Designing a nanobody against ThiS

A phenylalanine on a strand of ThiS, a thiamine biosynthesis protein from Aquificaceae, sits between two acidic residues, so that an oily ring and negative charges share one short stretch of chain. We approach this surface with a nanobody, numbering residues sequentially along each chain rather than by an antibody scheme. Every structure and binding effect here is computed, and none is measured.

The target sequence: MRIKVNGEYFDFEKPINILELIEFFGVKLRPVGLAVAINEDIVPKSKYQETFVKDGDCVEIIELVGGG

The starting nanobody: QVQLQESGGGLVQAGGSLRLSCAASGSTSSINVMGWYRQAPGKEREFVAGILIGIALSYADSVKGRFTISRDNAKNTVYLQMNSLKPEDTAVYYCAVGLGRVPLSQIKRASAYDYWGQGTQVTVSS

In silico complex, binder last:
């Protein structure tokens, strides 16, 4: 499965959901300052676990890190 | 400590193929990332391909579709199958491994890799 994440391509060995994806990118799930879009559509955080990325998807992981 | 031994380099005509191997020995149970880098004369060492073991593969744009990284779990060996070789692929190819947990966003950074091989020369003639 090949997907584009924040402009870079990755080949994943197994199906992954958005919770797993952000974990592989070192991103912690949090209520504020995190958004994930698949093909320009924002995915609600309540849907991360049930939402799987597909071959050819373009994923944007957007973090707003305040105060360091 | 981990020791790395590359093999499979050589001289090949443009359009040809080579398969590089890298055998890891020593304290290999902690290896989490394996990759290939290359350095052409007068240029900086650049990422070619990497494996975050059990998770994902990544390739440099210049080799995508032509090179394939793989590994043999039983032997702690990583391979680079290089097809459709071009003169621009001429370089010393280095195997590298890392012991730390690395996010996918960092797999292309040299800092993700703790041990490096001595390199094997690949020369592609036109």
């Amino acid at each position: 499965m090949r997907i584009k994440v924040n402009g870079e391509y990755f080949d994943f060995e197994k199906p992954i959901n958005i919770l797993e994806l952000i974990e592989f990118f070192g991103v912690k799930l949090r209520p504020v300052g995190l958004a994930v879009a698949i093909n320009e559509d924002i995915v609600p955080k309540s849907k991360y676990q049930e939402t799987f990325v597909k071959d050819g998807d373009c994923v944007e992981i957007i973090e707003l890190v305040g105060g360091g | 400590q981990v020791q790395l031994q590359e093999s499979g380099g050589g001289l090949v005509q443009a359009g040809g193929s080579l398969r590089l191997s890298c055998a890891a020995s020593g304290s290999t149970s902690s290896i989490n990332v394996m990759g290939w880098y290359r350095q052409a004369p007068g240029k900086e060492r650049e990422f070619v391909a990497g494996i975050l073991i059990g998770i994902a593969l990544s390739y440099a744009d210049s080799v995508k579709g032509r090179f394939t990284i793989s590994r043999d779990n039983a032997k702690n060996t990583v391979y680079l199958q290089m097809n459709s070789l071009k003169p621009e692929d001429t370089a010393v190819y280095y195997c590298a491994v890392g012991l730390g947990r690395v996010p996918l966003s960092q797999i292309k950074r040299a800092s993700a890799y703790d041990y490096w091989g001595q390199g094997t020369q690949v020369t592609v003639s036109s």

That ring is the target's Phe12, accompanied by Phe10 on the strand and Phe24 and Phe25 on a helix. The nanobody's CDR2 loop runs along the strand, making backbone hydrogen bonds to the target's Asp11 and Glu13, while CDR3 reaches the helix. Each step makes substitutions in the working design, the best nanobody so far.

Is the S58Q variant predicted to bind worse than the starting design? No, it does better. In CDR2, Ser58 rests against the target's Phe10. Glutamine keeps that contact and reaches far enough to hydrogen-bond with the target's Glu8, which probably explains the gain. S58Q enters the working design.

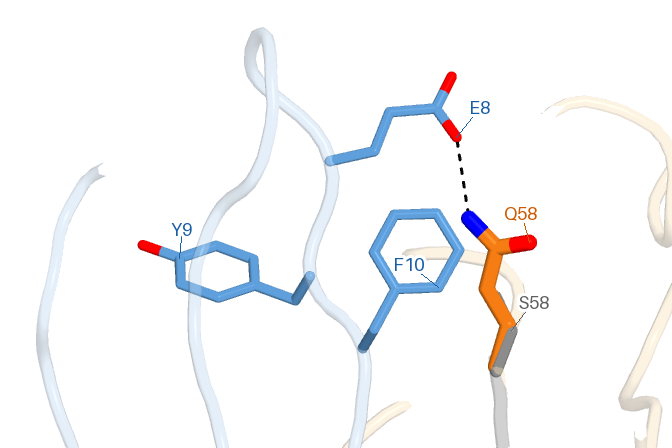
S58Q is shown with the old side chain in gray, the new one in orange, and the target's Glu8, Tyr9 and Phe10 in blue. Throughout, dashed lines are the polar contacts of just the one model drawn; the description keeps to bonds found in a majority of the models.

Does A56K leave predicted binding unchanged? No, it falls sharply. The small methyl group of Ala56 in CDR2 lies against the target's Phe12, and with lysine there the nanobody cannot be placed reliably. A long, charged side chain probably fits poorly so close to the ring.

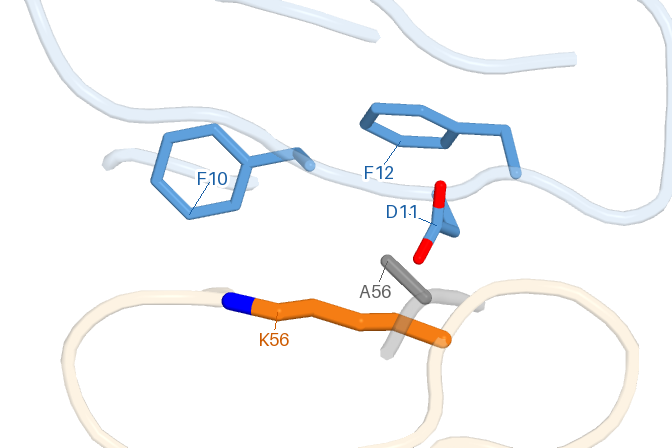
A56K is shown beside the target's Phe10, Asp11 and Phe12.

Should the combination of G54R, I55M and Q58L count as a downgrade? Yes, a large one is predicted. In the working CDR2, Gly54 grazes the target's Glu13, Ile55 nestles against its Phe12 and Phe24, and Gln58 bonds to its Glu8. Leucine cannot make that side-chain hydrogen bond, but the variant has no dependable bound structure, and the blame cannot be divided.

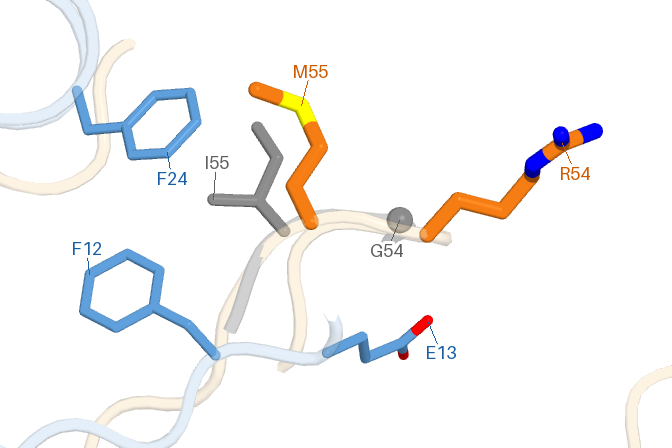
I55M and G54R appear with the target's Phe12, Glu13 and Phe24.

Is the Q58H variant a worse binder in the model? No, it is about equivalent. Histidine trades the hydrogen bond to the target's Glu8 for one to the backbone of Tyr9, while lying against Glu8 and Phe10. Elsewhere, the binder's Lys64 leaves the similarly charged Arg2 of the target, and its Ser105 loses touch with the target's Phe25. Gains and losses may cancel, and Gln58 stays.

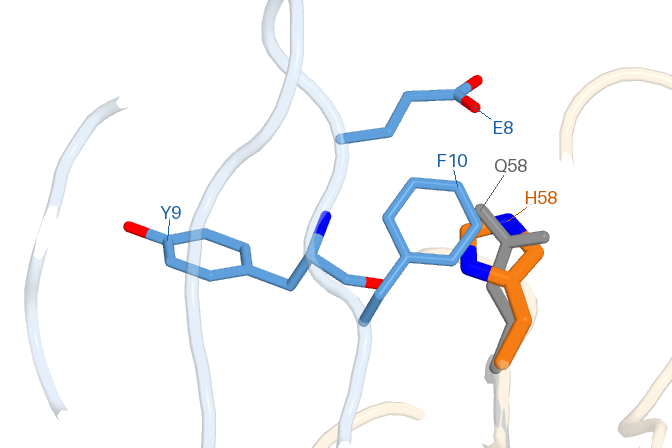
Q58H is drawn with the target's Glu8, Tyr9 and Phe10.

Does P103Y leave computed binding where it is? No, it rises greatly. Pro103 in CDR3 touches only the target's Phe25, whereas tyrosine spreads across Phe24, Phe25 and Gly26. Its broad ring seems well suited to covering the aromatic end of the helix. The working design takes on Tyr103.

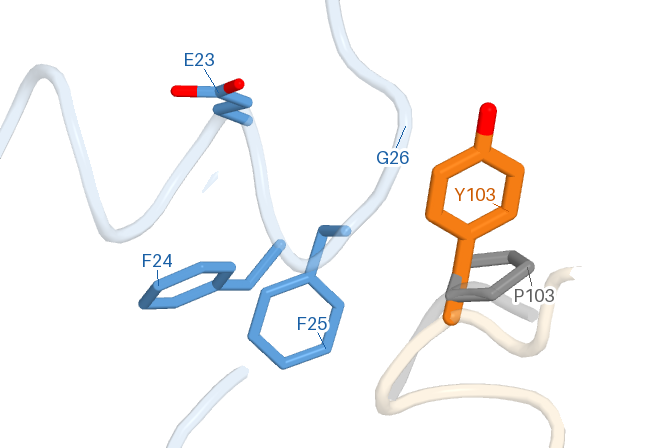
P103Y is shown with target residues Glu23 through Gly26.

Would M34T, Y103P and Q106E together be a downgrade? Yes, predicted binding is far weaker. Binder positions 34 in CDR1 and 106 in CDR3 have no lasting contact with the target before or after. Restoring proline gives up the target's Phe24 and Gly26 at position 103, the likeliest cause given the previous step, though the other substitutions may contribute.

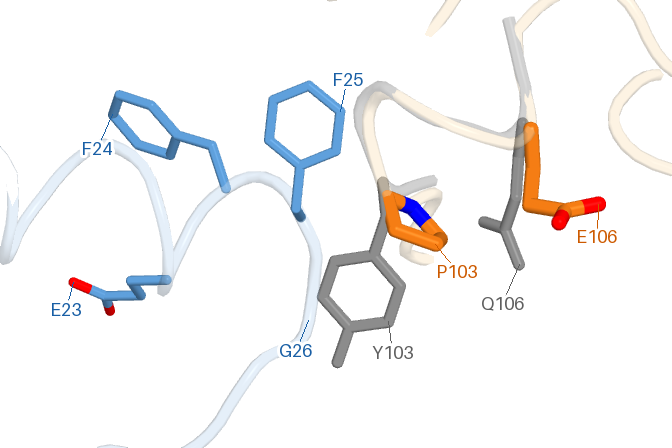
Y103P and Q106E appear with target residues Glu23 through Gly26.

Is a variant with L57I, Q58L and Y103P expected to bind worse? Yes, much worse. In CDR2, Ile57 keeps the backbone bond to the target's Asp11 but loses leucine's packing against it, and Leu58 keeps the target's Phe10 but loses the bond to Glu8. Proline again shrinks the contact with the helix. Two earlier gains are removed at once, so the loss may well be shared.

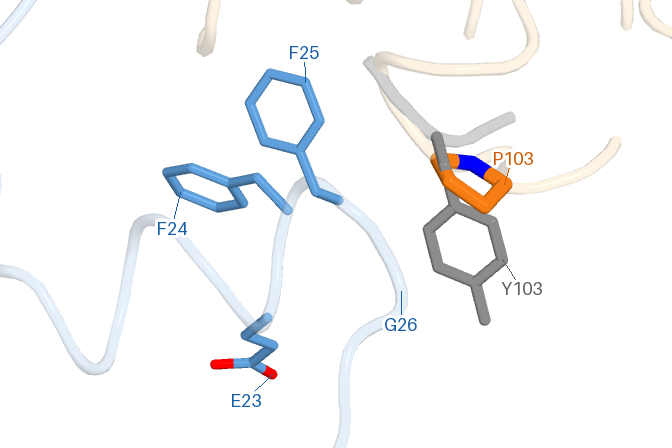
Y103P is drawn near the target's Phe24, Phe25 and Gly26.

Do L57I, Y103P and S105T leave modelled binding unchanged? No, it goes down. The first two shed the same contacts as before, while threonine at 105 in CDR3 touches the target's Phe25 just as serine does. The drop is milder than the last, perhaps because the binder keeps Gln58, but the working design stays as it is.

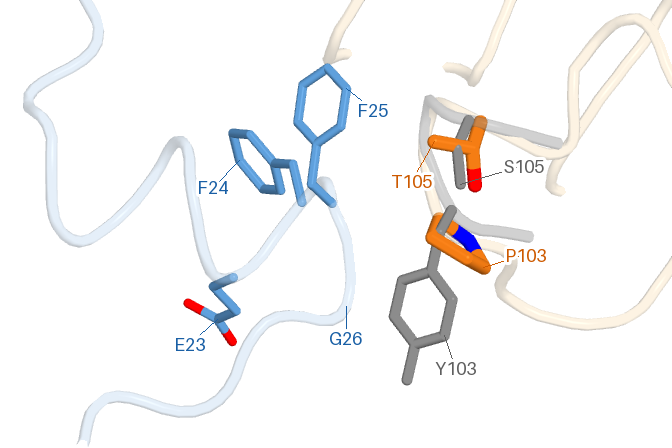
Y103P and S105T are shown with target residues Glu23 through Gly26.

Should we regard I55R as a downgrade? Yes, the prediction is far worse. The binder's Ile55 spans the target's Phe12 and Phe24 while its backbone bonds to Glu13. With arginine, no trustworthy arrangement of the complex emerges. Putting a charge against two nonpolar rings is a plausible cause.

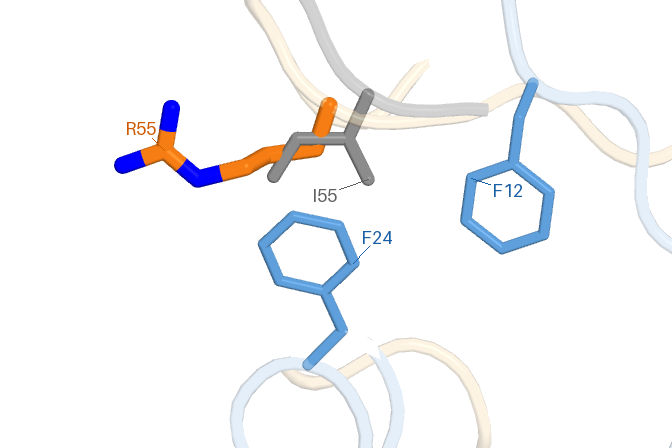
I55R appears beside the target's Phe12 and Phe24.

Is the S105I variant predicted to bind less well? Yes, it is worse. Both serine and isoleucine touch the target's Phe25, so the greasier side chain finds no new partner. Meanwhile the binder's Gln58 loses its hydrogen bond to the target's Glu8, which suggests that extra bulk in CDR3 can disturb the fit of CDR2.

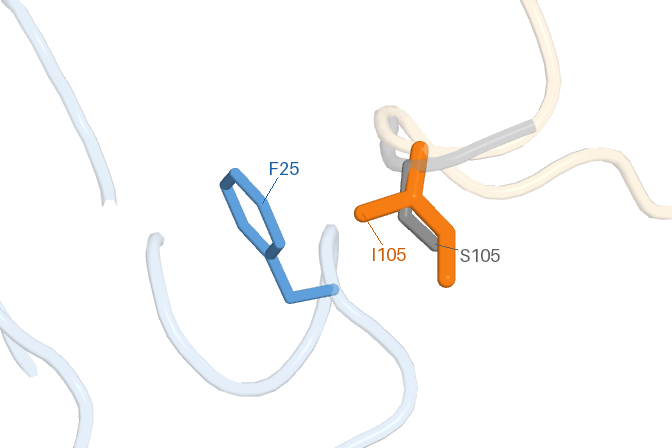
S105I is drawn next to the target's Phe25.

Does predicted binding hold steady with L52I, G54P and L57V? No, it drops steeply. In the working CDR2, Leu52 has no regular partner, Gly54 brushes the target's Glu13 and Lys14, and Leu57 pairs with its Asp11. The variant cannot be positioned with confidence. Replacing flexible glycine with rigid proline may distort the loop, though none of these substitutions is tested alone.

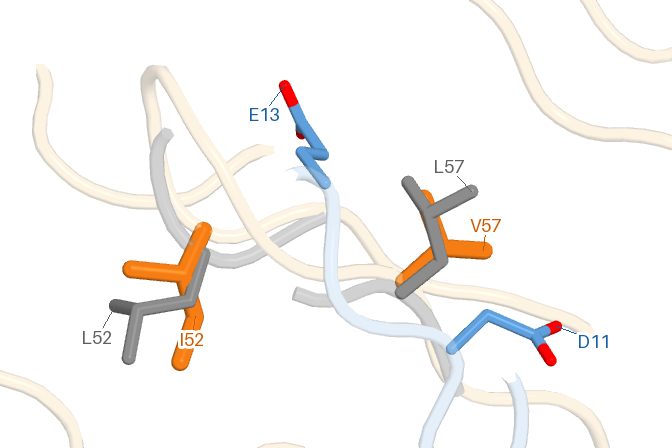
L57V and L52I are shown near the target's Asp11 and Glu13, with the variant laid onto the earlier design's pose.

Does I51K amount to a downgrade? No, it is essentially a lateral move in the model. Ile51 in CDR2 makes no consistent contact, whereas lysine forms a salt bridge with the target's Glu13, and the binder's Ile55 gains a backbone hydrogen bond to that residue. The contacts do not explain why these additions bring no benefit. Ile51 remains.

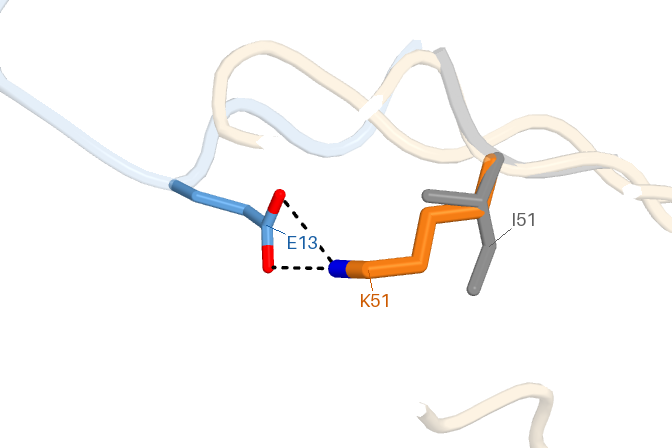
I51K appears with the target's Glu13.

Is the variant carrying L57R, Q106E and A112S worse at binding? No, it is predicted to be better. Arg57 preserves the backbone bond to the target's Asp11, but its side chain now lies against Glu13 and forms a salt bridge there. Positions 106 and 112 in CDR3 have no steady contact either way. The new charge pair is the most visible explanation, though it is not isolated, and all three substitutions join the working design.

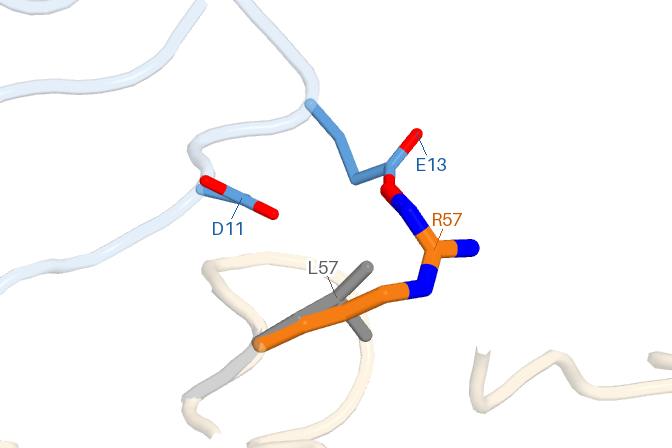
L57R is shown with the target's Asp11 and Glu13.

Does L104R leave expected binding intact? No, it falls a long way. Leu104 in CDR3 touches all four of the site's phenylalanines and makes a backbone hydrogen bond with the target's Phe24. The arginine variant has no convincing placement, probably because it would bury a charge in the middle of this hydrophobic cluster.

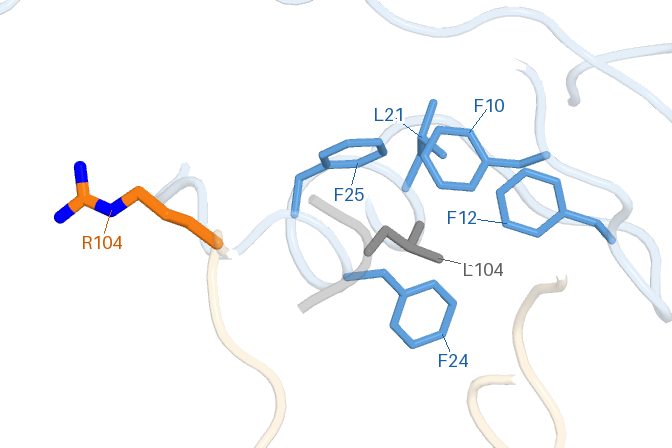
L104R is shown among the target's Phe10, Phe12, Leu21, Phe24 and Phe25, with the variant laid onto the earlier design's pose.

Should Q58R be considered a downgrade? Yes, computed binding weakens. Arginine still touches the target's Phe10 and replaces the hydrogen bond to Glu8 with a salt bridge. However, the binder's Lys108 in CDR3 already has a salt bridge with Glu8, and now loses it. The two positive side chains may be competing for one partner.

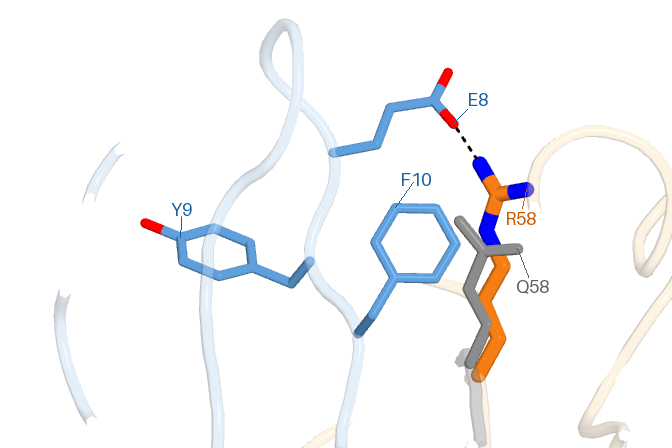
Q58R is drawn with the target's Glu8, Tyr9 and Phe10.

Is the I55P variant a poorer binder in the model? Yes, by a wide margin. Proline retains the backbone bond to the target's Glu13 and the contact with Phe24, but no longer reaches Phe12. Backbone pairing apparently cannot make up for a side chain that fails to cover both rings.

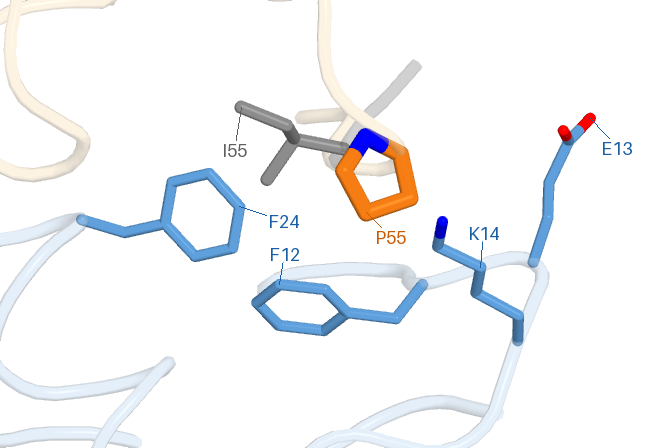
I55P appears with the target's Phe12, Glu13, Lys14 and Phe24.

Do I55M, A56E and S105T leave predicted binding unchanged? No, it declines greatly. Met55 lies against the target's Glu13, giving up both rings and the backbone bond, while Glu56 presses on the target's Phe12 and Phe24. Thr105 keeps the contact with the target's Phe25, and the binder's Arg57 gains one with Asp11. A charged side chain thus meets the rings that isoleucine covers in the working design, a likely cost, although the three substitutions cannot be separated.

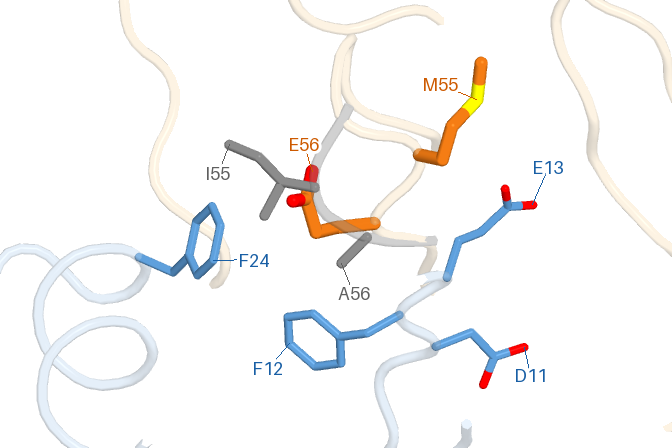
I55M and A56E are shown with the target's Asp11, Phe12, Glu13 and Phe24, with the old binder laid onto the new pose.

The best design overall carries S58Q, P103Y, L57R, Q106E and A112S. It is predicted to bind far better than the starting nanobody, and its interface is modelled with confidence.

Its sequence: QVQLQESGGGLVQAGGSLRLSCAASGSTSSINVMGWYRQAPGKEREFVAGILIGIARQYADSVKGRFTISRDNAKNTVYLQMNSLKPEDTAVYYCAVGLGRVYLSEIKRASSYDYWGQGTQVTVSS

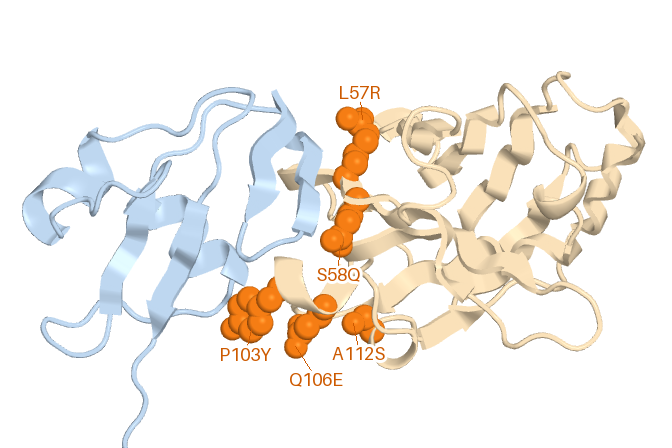
The final complex shows the target in pale blue and the binder in pale orange, with side chains that differ from the start as orange spheres.

What, then, does ThiS want from a binder? The predictions favor uncharged, well-fitted cover for its four phenylalanines: the binder's Leu104 at the center, Ile55 across two rings, a small alanine at 56, and a broad tyrosine at 103 over the end of the helix. At binder position 105, serine is favored over bulkier isoleucine.

Along the strand, the predictions favor backbone pairing with the target's Asp11 and Glu13, together with polar partners for the acidic side chains. The binder's neutral Gln58 and positive Lys108 share the target's Glu8, and histidine at 58 does about as well where it is tried. The binder's Arg57 pairs with Glu13, though its benefit is seen only in combination.

The predictions argue against charges at binder positions 55, 56 and 104, against proline at 55 or 103, and tentatively against replacing Gly54. They also give no automatic reward for a new salt bridge, particularly one that displaces an existing pair.